# Mutating a minibinder against an Enhygromyxa salina LprI-domain protein

The target is a lysozyme inhibitor LprI N-terminal domain-containing protein from Enhygromyxa salina, possibly one domain of it: MLPALWVVWMVHNPPDIPITLPDSDAHLCDEGDERACARRRESCERAAEYGPDVFDKDTRLQLRERTRAPNLPAGAPDWEALRGYLDDYLHSWSELRMRACTERRTELERCLDRRVRTLSRSLEAWSDGDLGWATTPLDELVPAATHCVDRQTP

The starting design is a 93-residue minibinder: MPPVSEDEVRRALIAFYAYLFAYRRTGRRDRDFTRRFLALLLRARSGSGEVARAARRGLRRVRFLIRYDFPPELARFWDEIYREVAAEAAASS

A model of the two together, with the target as the first chain:
């Protein structure tokens, strides 16, 4: 029955973002265990890869087609503007996520992860025809990843 | 070749999630089952309308689940079969 319940749960609550594994090697690395440090570095690298992966080949194809639709609102970005903004955002996100993981800045990690999960859901909706990307400035929809760093000030 | 229905996509996803749950306990990979799943979902995705959107969402979510919540050998297994099935679909069209 547990497998059937898990399947029913997944059908009704399909994951929109993979679950990341806990990093249990940080303590051992601090004590000088070089193998633990290597495993931790690999774990940080996997976390940083997640962001760019949300903007995968199929998503790019779908969004490019959406930018070619007729009757888009005035001021809607063309494909190169949309792609360029998302690529730059995800590059910055990935660099910050790697740094946050390495420095064990948990609140920064949480802020970054929440932001990219929101973007991932938006990309699904936009690929399906939602016009959010066309009707709202991109810097309001997808604020710079560095805003997660600035949250430390107030 | 009949069009893929929404119910076929939904049932395929349910079955594939059940397979992933069993894999987590047994470690057993199933090549033929994975091939059939991908053949169905890729054919559905290449169509139009709500069925194609459901197939796209389902494929994206399963790929992410495999890549970030399962051992890397399953991700490599999935990628290999994906390439094979996609190549077969391209050769048929």
């Amino acid at each position: 029955m547990l497998p059937a319940l898990w399947v029913v749960w997944m059908v009704h609550n399909p994951p929109d973002i993979p679950i990341t594994l806990p990093d249990s090697d940080a303590h051992l690395c601090d004590e000088g265990d070089e193998r633990a440090c290597a495993r931790r570095r690999e774990s940080c690298e996997r976390a940083a890869e997640y962001g760019p992966d949300v903007f995968d080949k199929d998503t790019r194809l779908q969004l490019r087609e959406r930018t070619r639709a007729p009757n888009l609102p005035a001021g809607a970005p063309d494909w190169e503007a949309l792609r360029g903004y998302l690529d730059d955002y995800l590059h910055s996100w990935s660099e910050l996520r790697m740094r946050a993981c390495t420095e064990r800045r948990t609140e920064l990690e949480r802020c970054l992860d929440r932001r990219v999960r929101t973007l991932s859901r938006s990309l699904e909706a936009w690929s399906d025809g939602d016009l959010g990307w066309a009707t709202t400035p991109l810097d309001e929809l997808v604020p710079a990843a560095t805003h997660c760093v600035d949250r430390q000030t107030p | 070749m009949p069009p893929v229905s929404e119910d076929e996509v939904r049932r395929a996803l349910i079955a594939f999630y059940a397979y992933l749950f069993a894999y987590r306990r047994t470690g057993r990979r199933d090549r033929d089952f994975t091939r059939r799943f991908l053949a169905l979902l890729l054919r559905a995705r290449s169509g139009s309308g709500e069925v194609a959107r459901a197939a796209r969402r389902g494929l994206r979510r399963v790929r992410f689940l495999i890549r970030y919540d399962f051992p890397p050998e399953l991700a490599r297994f999935w990628d290999e079969i994906y390439r094979e099935v996609a190549a077969e679909a391209a050769a048929s069209s």

The site has a hydrophobic stretch, target P3, W6, M10 and V11, which meets binder helix 1. Arginine-rich helix 3 faces target D53, D56, D58, E124 and D128, along with Y50, V54 and the loop around P15.

All structures and binding changes here are computed predictions, not experimental observations. Each round mutates the baseline, meaning the best design so far, and every mutation is in the binder.

## Round 1: R10E

Binder R10, in helix 1, has no lasting contact with the target. Following R10E, predicted binding is enhanced, and this becomes the baseline. E10 hydrogen-bonds to target H12, probably because a carboxylate suits histidine better than arginine does. Binder L13 also picks up target V11, although binder F21 loses target P3.

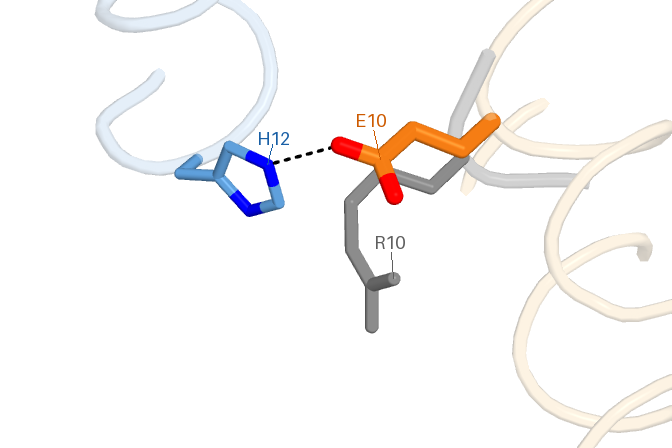
R10E beside target H12, with the old side chain gray, the new one orange and target residues blue. Here and below, any dashes link polar atoms that lie close in one sampled model; the text goes by what most predictions agree on, which may be fewer bonds.

## Round 2: L13I, R53P, L65F

Binder L13 rests against target V11, binder R53 against target D128, and binder L65 grazes target I17. Predicted binding seems far weaker than for the baseline, with no reliable bound arrangement. Proline lacks a backbone NH and may disrupt helix 3, though the three mutations cannot be separated.

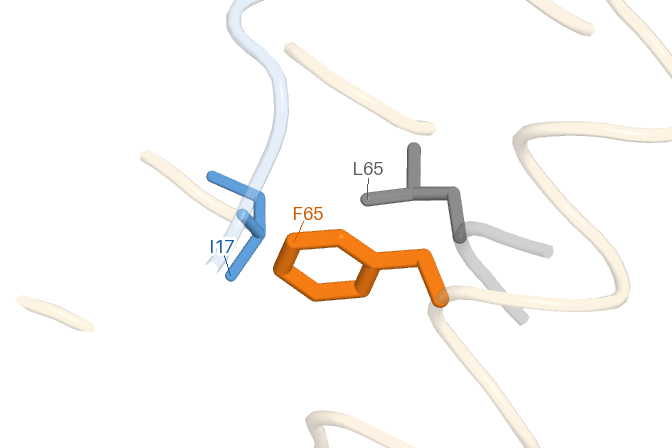
L65F with target I17.

## Round 3: E10A, R57P, R63L

Binder E10 bonds to target H12, while binder R57 pairs with target D128. Binder R63 engages target D56 and the backbone of D53. In terms of predicted binding, this is a big step backward, and the complex becomes uncertain. Removing polar partners while putting proline into a helix offers several possible causes.

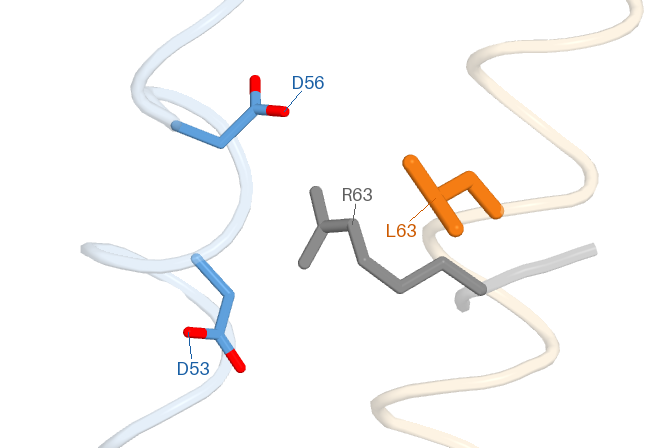
R63L near target D53 and D56, with the variant overlaid on the earlier design's pose.

## Round 4: Y17F, R53E

Binder Y17 touches target V11, and binder R53 lies against target D128. Following these mutations, modelled binding is sharply reduced. F17 still meets target V11 and adds V7, but E53 puts a negative charge beside target D128, and binder R56 loses its salt bridge to target D58. Repulsion is the likelier culprit, though neither mutation is tested alone.

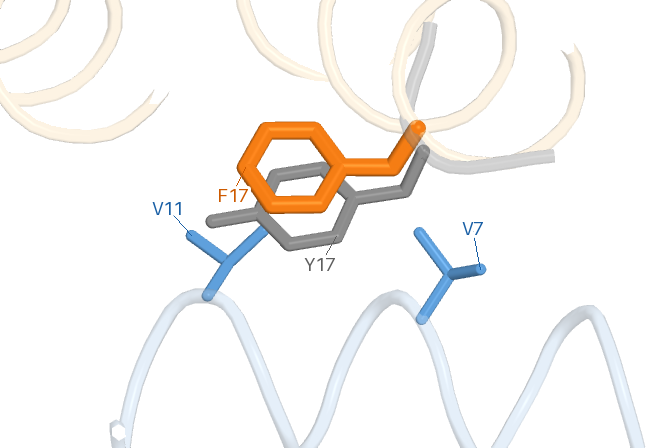
Y17F with target V7 and V11.

## Round 5: R60S, Y68F

Binder R60 hydrogen-bonds to target S120 and the V54 backbone. Binder Y68 sits against target Y50, bonding to its backbone and to target D53. Expected binding falls far below the baseline, and no dependable placement emerges. Serine lacks arginine's reach and phenylalanine lacks tyrosine's hydroxyl, so either could cost hydrogen bonds.

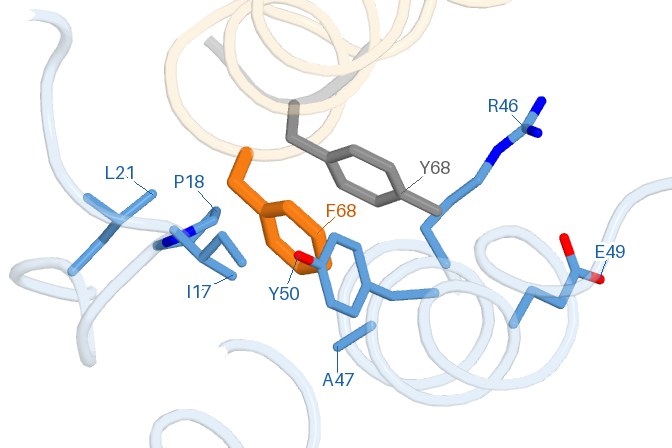
Y68F among target I17, P18, R46, E49 and Y50.

## Round 6: R60E, F64W

Binder R60 holds target S120 and V54, and binder F64 nestles against target Y50, D53 and V54. For predicted binding, the pair is a major setback, leaving the binding mode unresolved. Glutamate may be repelled by this acidic surface, and tryptophan may be too bulky.

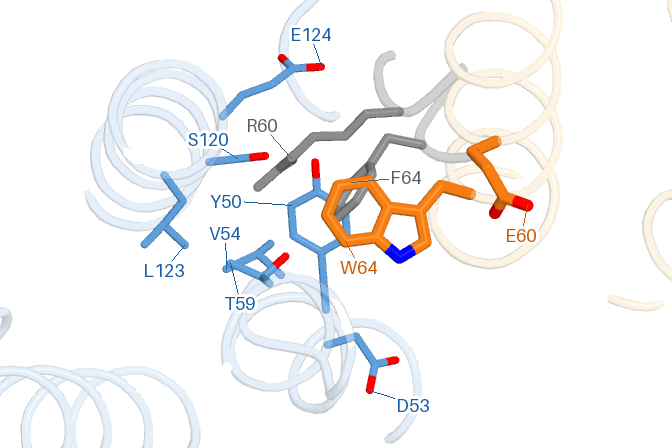
F64W and R60E near target Y50, D53, V54, S120 and E124.

## Round 7: R53K, P72R

Binder R53 leans on target D128, while binder P72, in helix 4, only brushes target R46. With these mutations, predicted binding is enhanced, and both join the baseline.

K53 stays positive and adds a hydrogen bond to the target D128 backbone. R72 sits near the like charge of target R46, which hardly explains a gain, but binder F70 now makes a backbone hydrogen bond to that residue. Binder R57 adds a salt bridge to target E124, and binder R63 switches its bridge from target D56 to D53. The benefit may come from this wider adjustment.

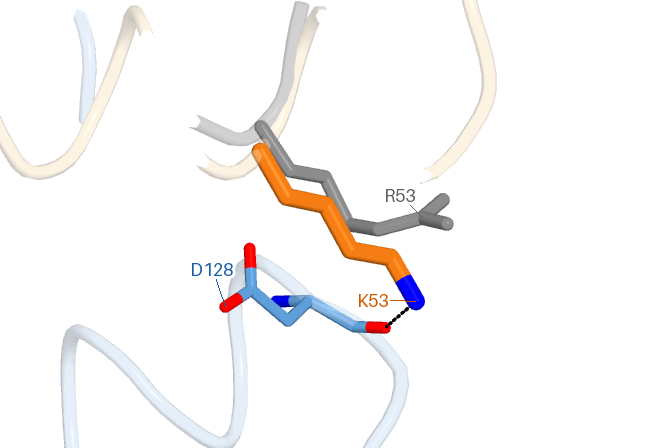
R53K with target D128.

## Round 8: R57A, R63Q, L65Y

Binder R57 bridges target E124 and D128, binder R63 bridges target D53, and binder L65 skims target I17. Modelled binding seems much weaker than for the baseline. Neither A57 nor Q63 holds a contact, while Y65 reaches target M10. That new packing apparently cannot make up for the missing charge pairs.

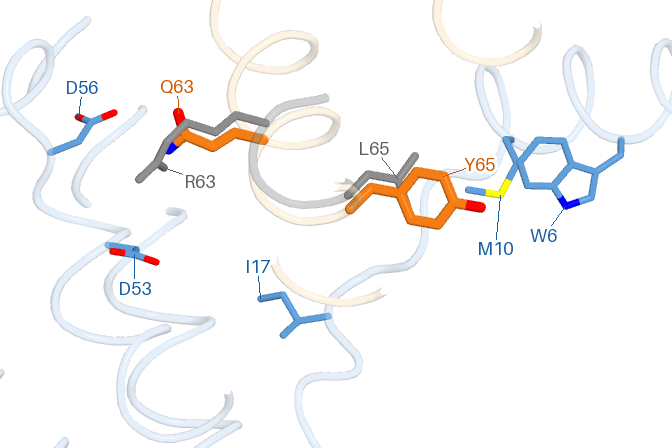
L65Y and R63Q with target W6, M10, I17, D53 and D56.

## Round 9: Y68Q, D69Q

Binder Y68 lies against target R46 and Y50, hydrogen-bonding to target D53 and the Y50 backbone. Binder D69 just reaches target P18. In predicted binding, this is a step backward. Q68 touches target I17 and Y50 without replacing those hydrogen bonds, which may explain the loss. Q69 only grazes target I17, and binder R72 gains a salt bridge to target E49.

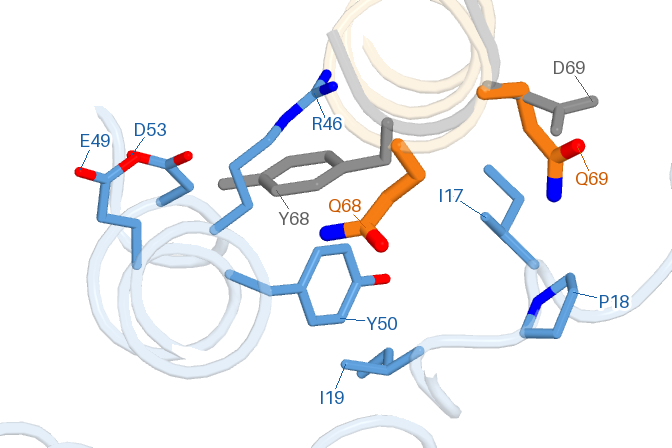
Y68Q and D69Q near target I17, P18, R46, Y50 and D53.

## Round 10: F64L, Y68Q, D69Q

The same glutamine mutations now come with a change at binder F64, which contacts target Y50, D53 and V54. Following all three, predicted binding is enhanced, and they enter the baseline together.

L64 keeps the same partners. Q68 now hydrogen-bonds to the target I17 backbone and fits against target I17, P18, I19 and Y50, while Q69 stays peripheral. Only F64L separates this variant from round 9, so it makes the difference in this background. Perhaps the smaller side chain lets Q68 settle against the loop.

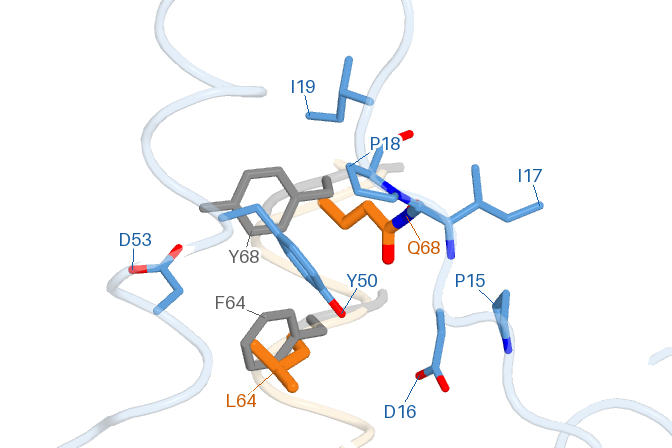
Y68Q and F64L with target I17, P18, I19, Y50 and D53.

## Round 11: D79E

Binder D79, in helix 4, has no regular target partner. Predicted binding for D79E seems level with the baseline, which stays. E79 also makes no lasting contact, as expected for a conservative swap away from the interface.

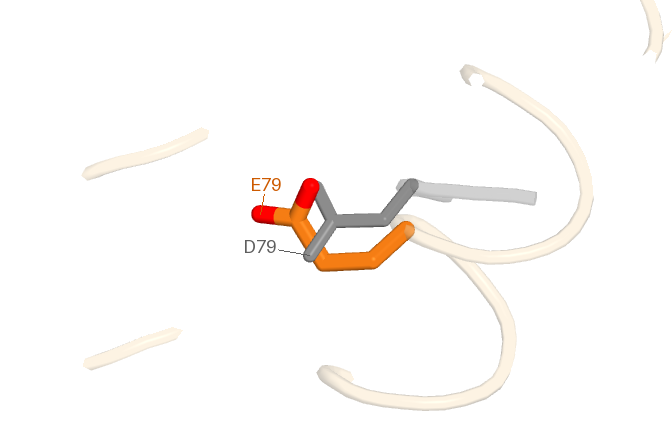
D79E, with no target residue close enough to draw.

## Round 12: R60Q, Q68R, R72L

Binder R60 bonds to target V54, S120 and E124, and binder Q68 holds the target's I17 loop. Binder R72 forms salt bridges with target E42 and E49. For modelled binding, this is a large step backward, with no trustworthy complex. Losing the charges at 60 and 72 could be responsible, as could crowding at 68.

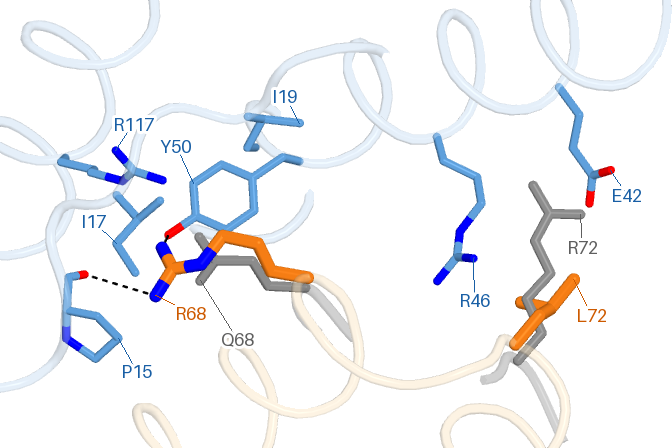
Q68R and R72L near target I17, I19, E42, R46 and Y50.

## Round 13: L13V, Y17M, R60W

Binder L13 touches target V11, and binder Y17 covers target V7, M10 and V11. Binder R60 ties together target V54, S120 and E124. After these mutations, predicted binding is greatly reduced and the binder's position is uncertain. Tryptophan cannot reproduce arginine's polar network, though altered helix 1 packing may contribute too.

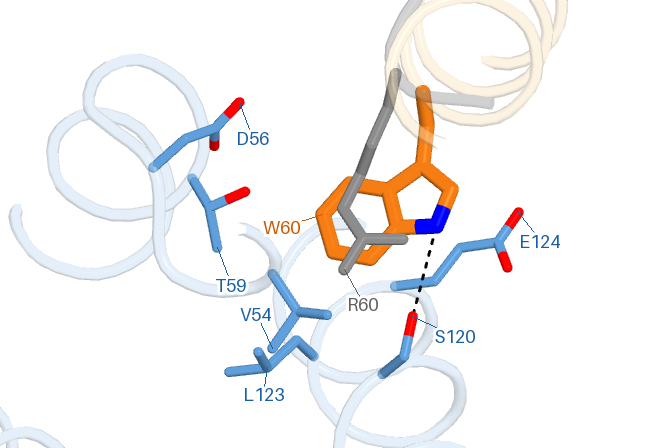
R60W among target V54, D56, S120, L123 and E124.

## Round 14: R57V

Binder R57 forms a salt bridge with target D128. Predicted binding for R57V seems weaker than for the baseline. V57 touches target E124 but offers it no opposite charge. The binder's R56 also loses its bridge to target D58, and its E10 loses target H12. This single mutation suggests that R57 helps seat the wider interface.

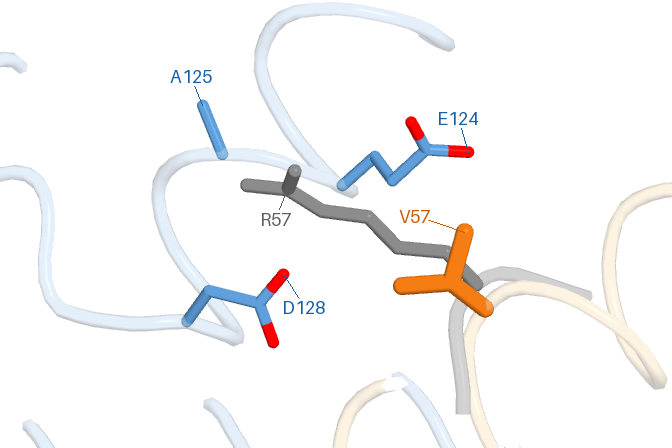
R57V with target E124, A125 and D128.

## Round 15: A18Y, F21L, R57V

Binder A18 is at the edge of target V7, binder F21 rests on target P3 and W6, and binder R57 pairs with target D128. In terms of predicted binding, the combination is a step backward. Y18 gains packing with target V7, but L21 loses touch and V57 scarcely reaches the target. R57V already hurts alone, so the helix 1 mutations evidently fail to rescue it.

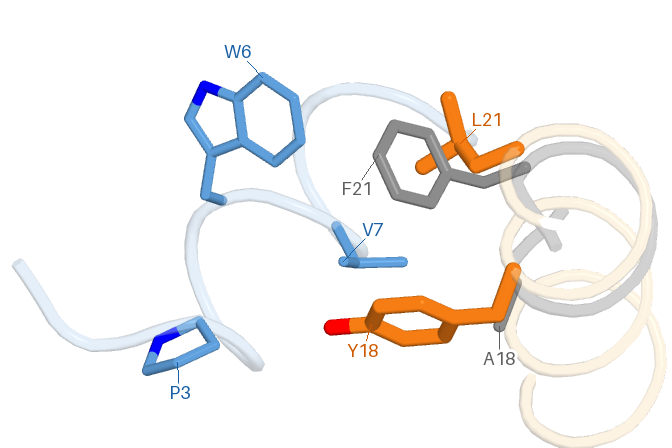
F21L and A18Y with target P3, W6 and V7.

## Round 16: L64M, R67N

Binder L64 contacts target Y50, D53 and V54. Binder R67 bridges target D53 and makes a backbone hydrogen bond to target R46. Following these mutations, predicted binding is essentially unaltered, so the baseline stays. M64 retains target Y50 and V54, while N67 keeps the backbone bond and hydrogen-bonds to target D53. New salt bridges from binder R60 and R63 to target D56 may offset the lost one.

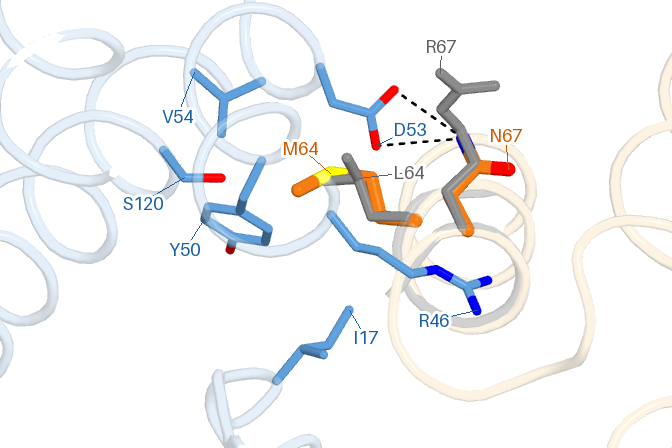
L64M and R67N near target R46, Y50, D53 and V54.

## Round 17: R57N, L64M, R72Y

Binder R57 pairs with target D128, binder L64 sits against target Y50, D53 and V54, and binder R72 pairs with target E42 and E49. Expected binding seems far below the baseline, with no convincing bound structure. Since M64 is tolerated in round 16, suspicion falls on the lost arginines.

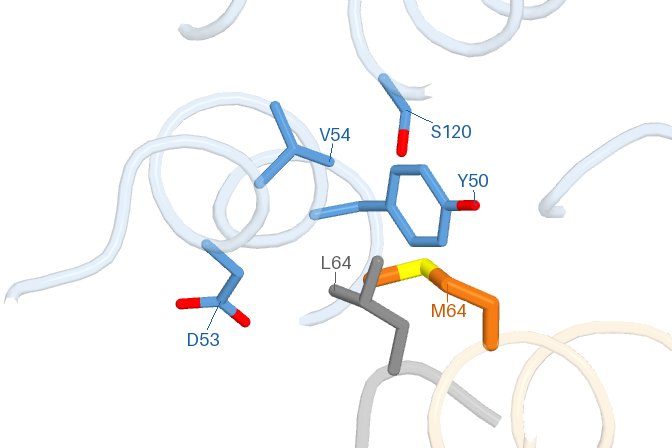
L64M with target Y50, D53, V54 and S120.

## Round 18: I81V

Binder I81, in helix 4, makes no persistent target contact. In predicted binding, I81V is neither a gain nor a loss, and it is not kept. V81 also stays off the target, so the missing carbon probably matters little there.

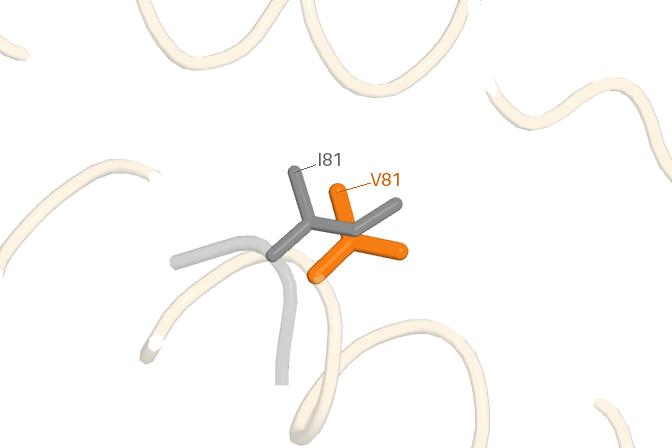
I81V, with no target residue near enough to show.

## What this target wants from a binder

The best design is the round 10 variant, carrying R10E, R53K, F64L, Y68Q, D69Q and P72R. It is predicted to bind far better than the start, with a confidently modelled interface.

Its sequence is: MPPVSEDEVERALIAFYAYLFAYRRTGRRDRDFTRRFLALLLRARSGSGEVAKAARRGLRRVRLLIRQQFPRELARFWDEIYREVAAEAAASS

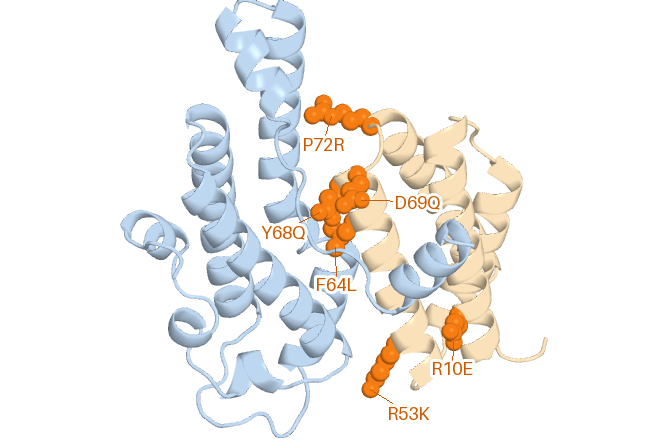
The final complex, with the target pale blue, the binder pale orange and side chains that differ from the start as orange spheres.

The predictions favor long, positive side chains facing the target's acids. Binder R57 pairs with target D128, and replacing it alone lowers predicted binding. Binder R60 links target V54, S120 and E124, and every variant without it fares much worse, though always with other mutations present. The binder's R45, K53, R56, R61, R63 and R72 extend this charged face, while asparagine seems acceptable at 67 alongside M64.

On helix 1, the models favor glutamate at 10 for target H12, and retain hydrophobic L13, I14, Y17 and F21 over the target's P3 to V11 stretch. At binder 64, leucine is preferred to phenylalanine when Q68 and Q69 are present, with Q68 bonding to the target's loop backbone.

The predictions argue against prolines within helix 3, acidic residues at binder 53 or 60, and giving up salt bridges for extra hydrophobic contact. Conservative changes at 79 and 81 are predicted to do little.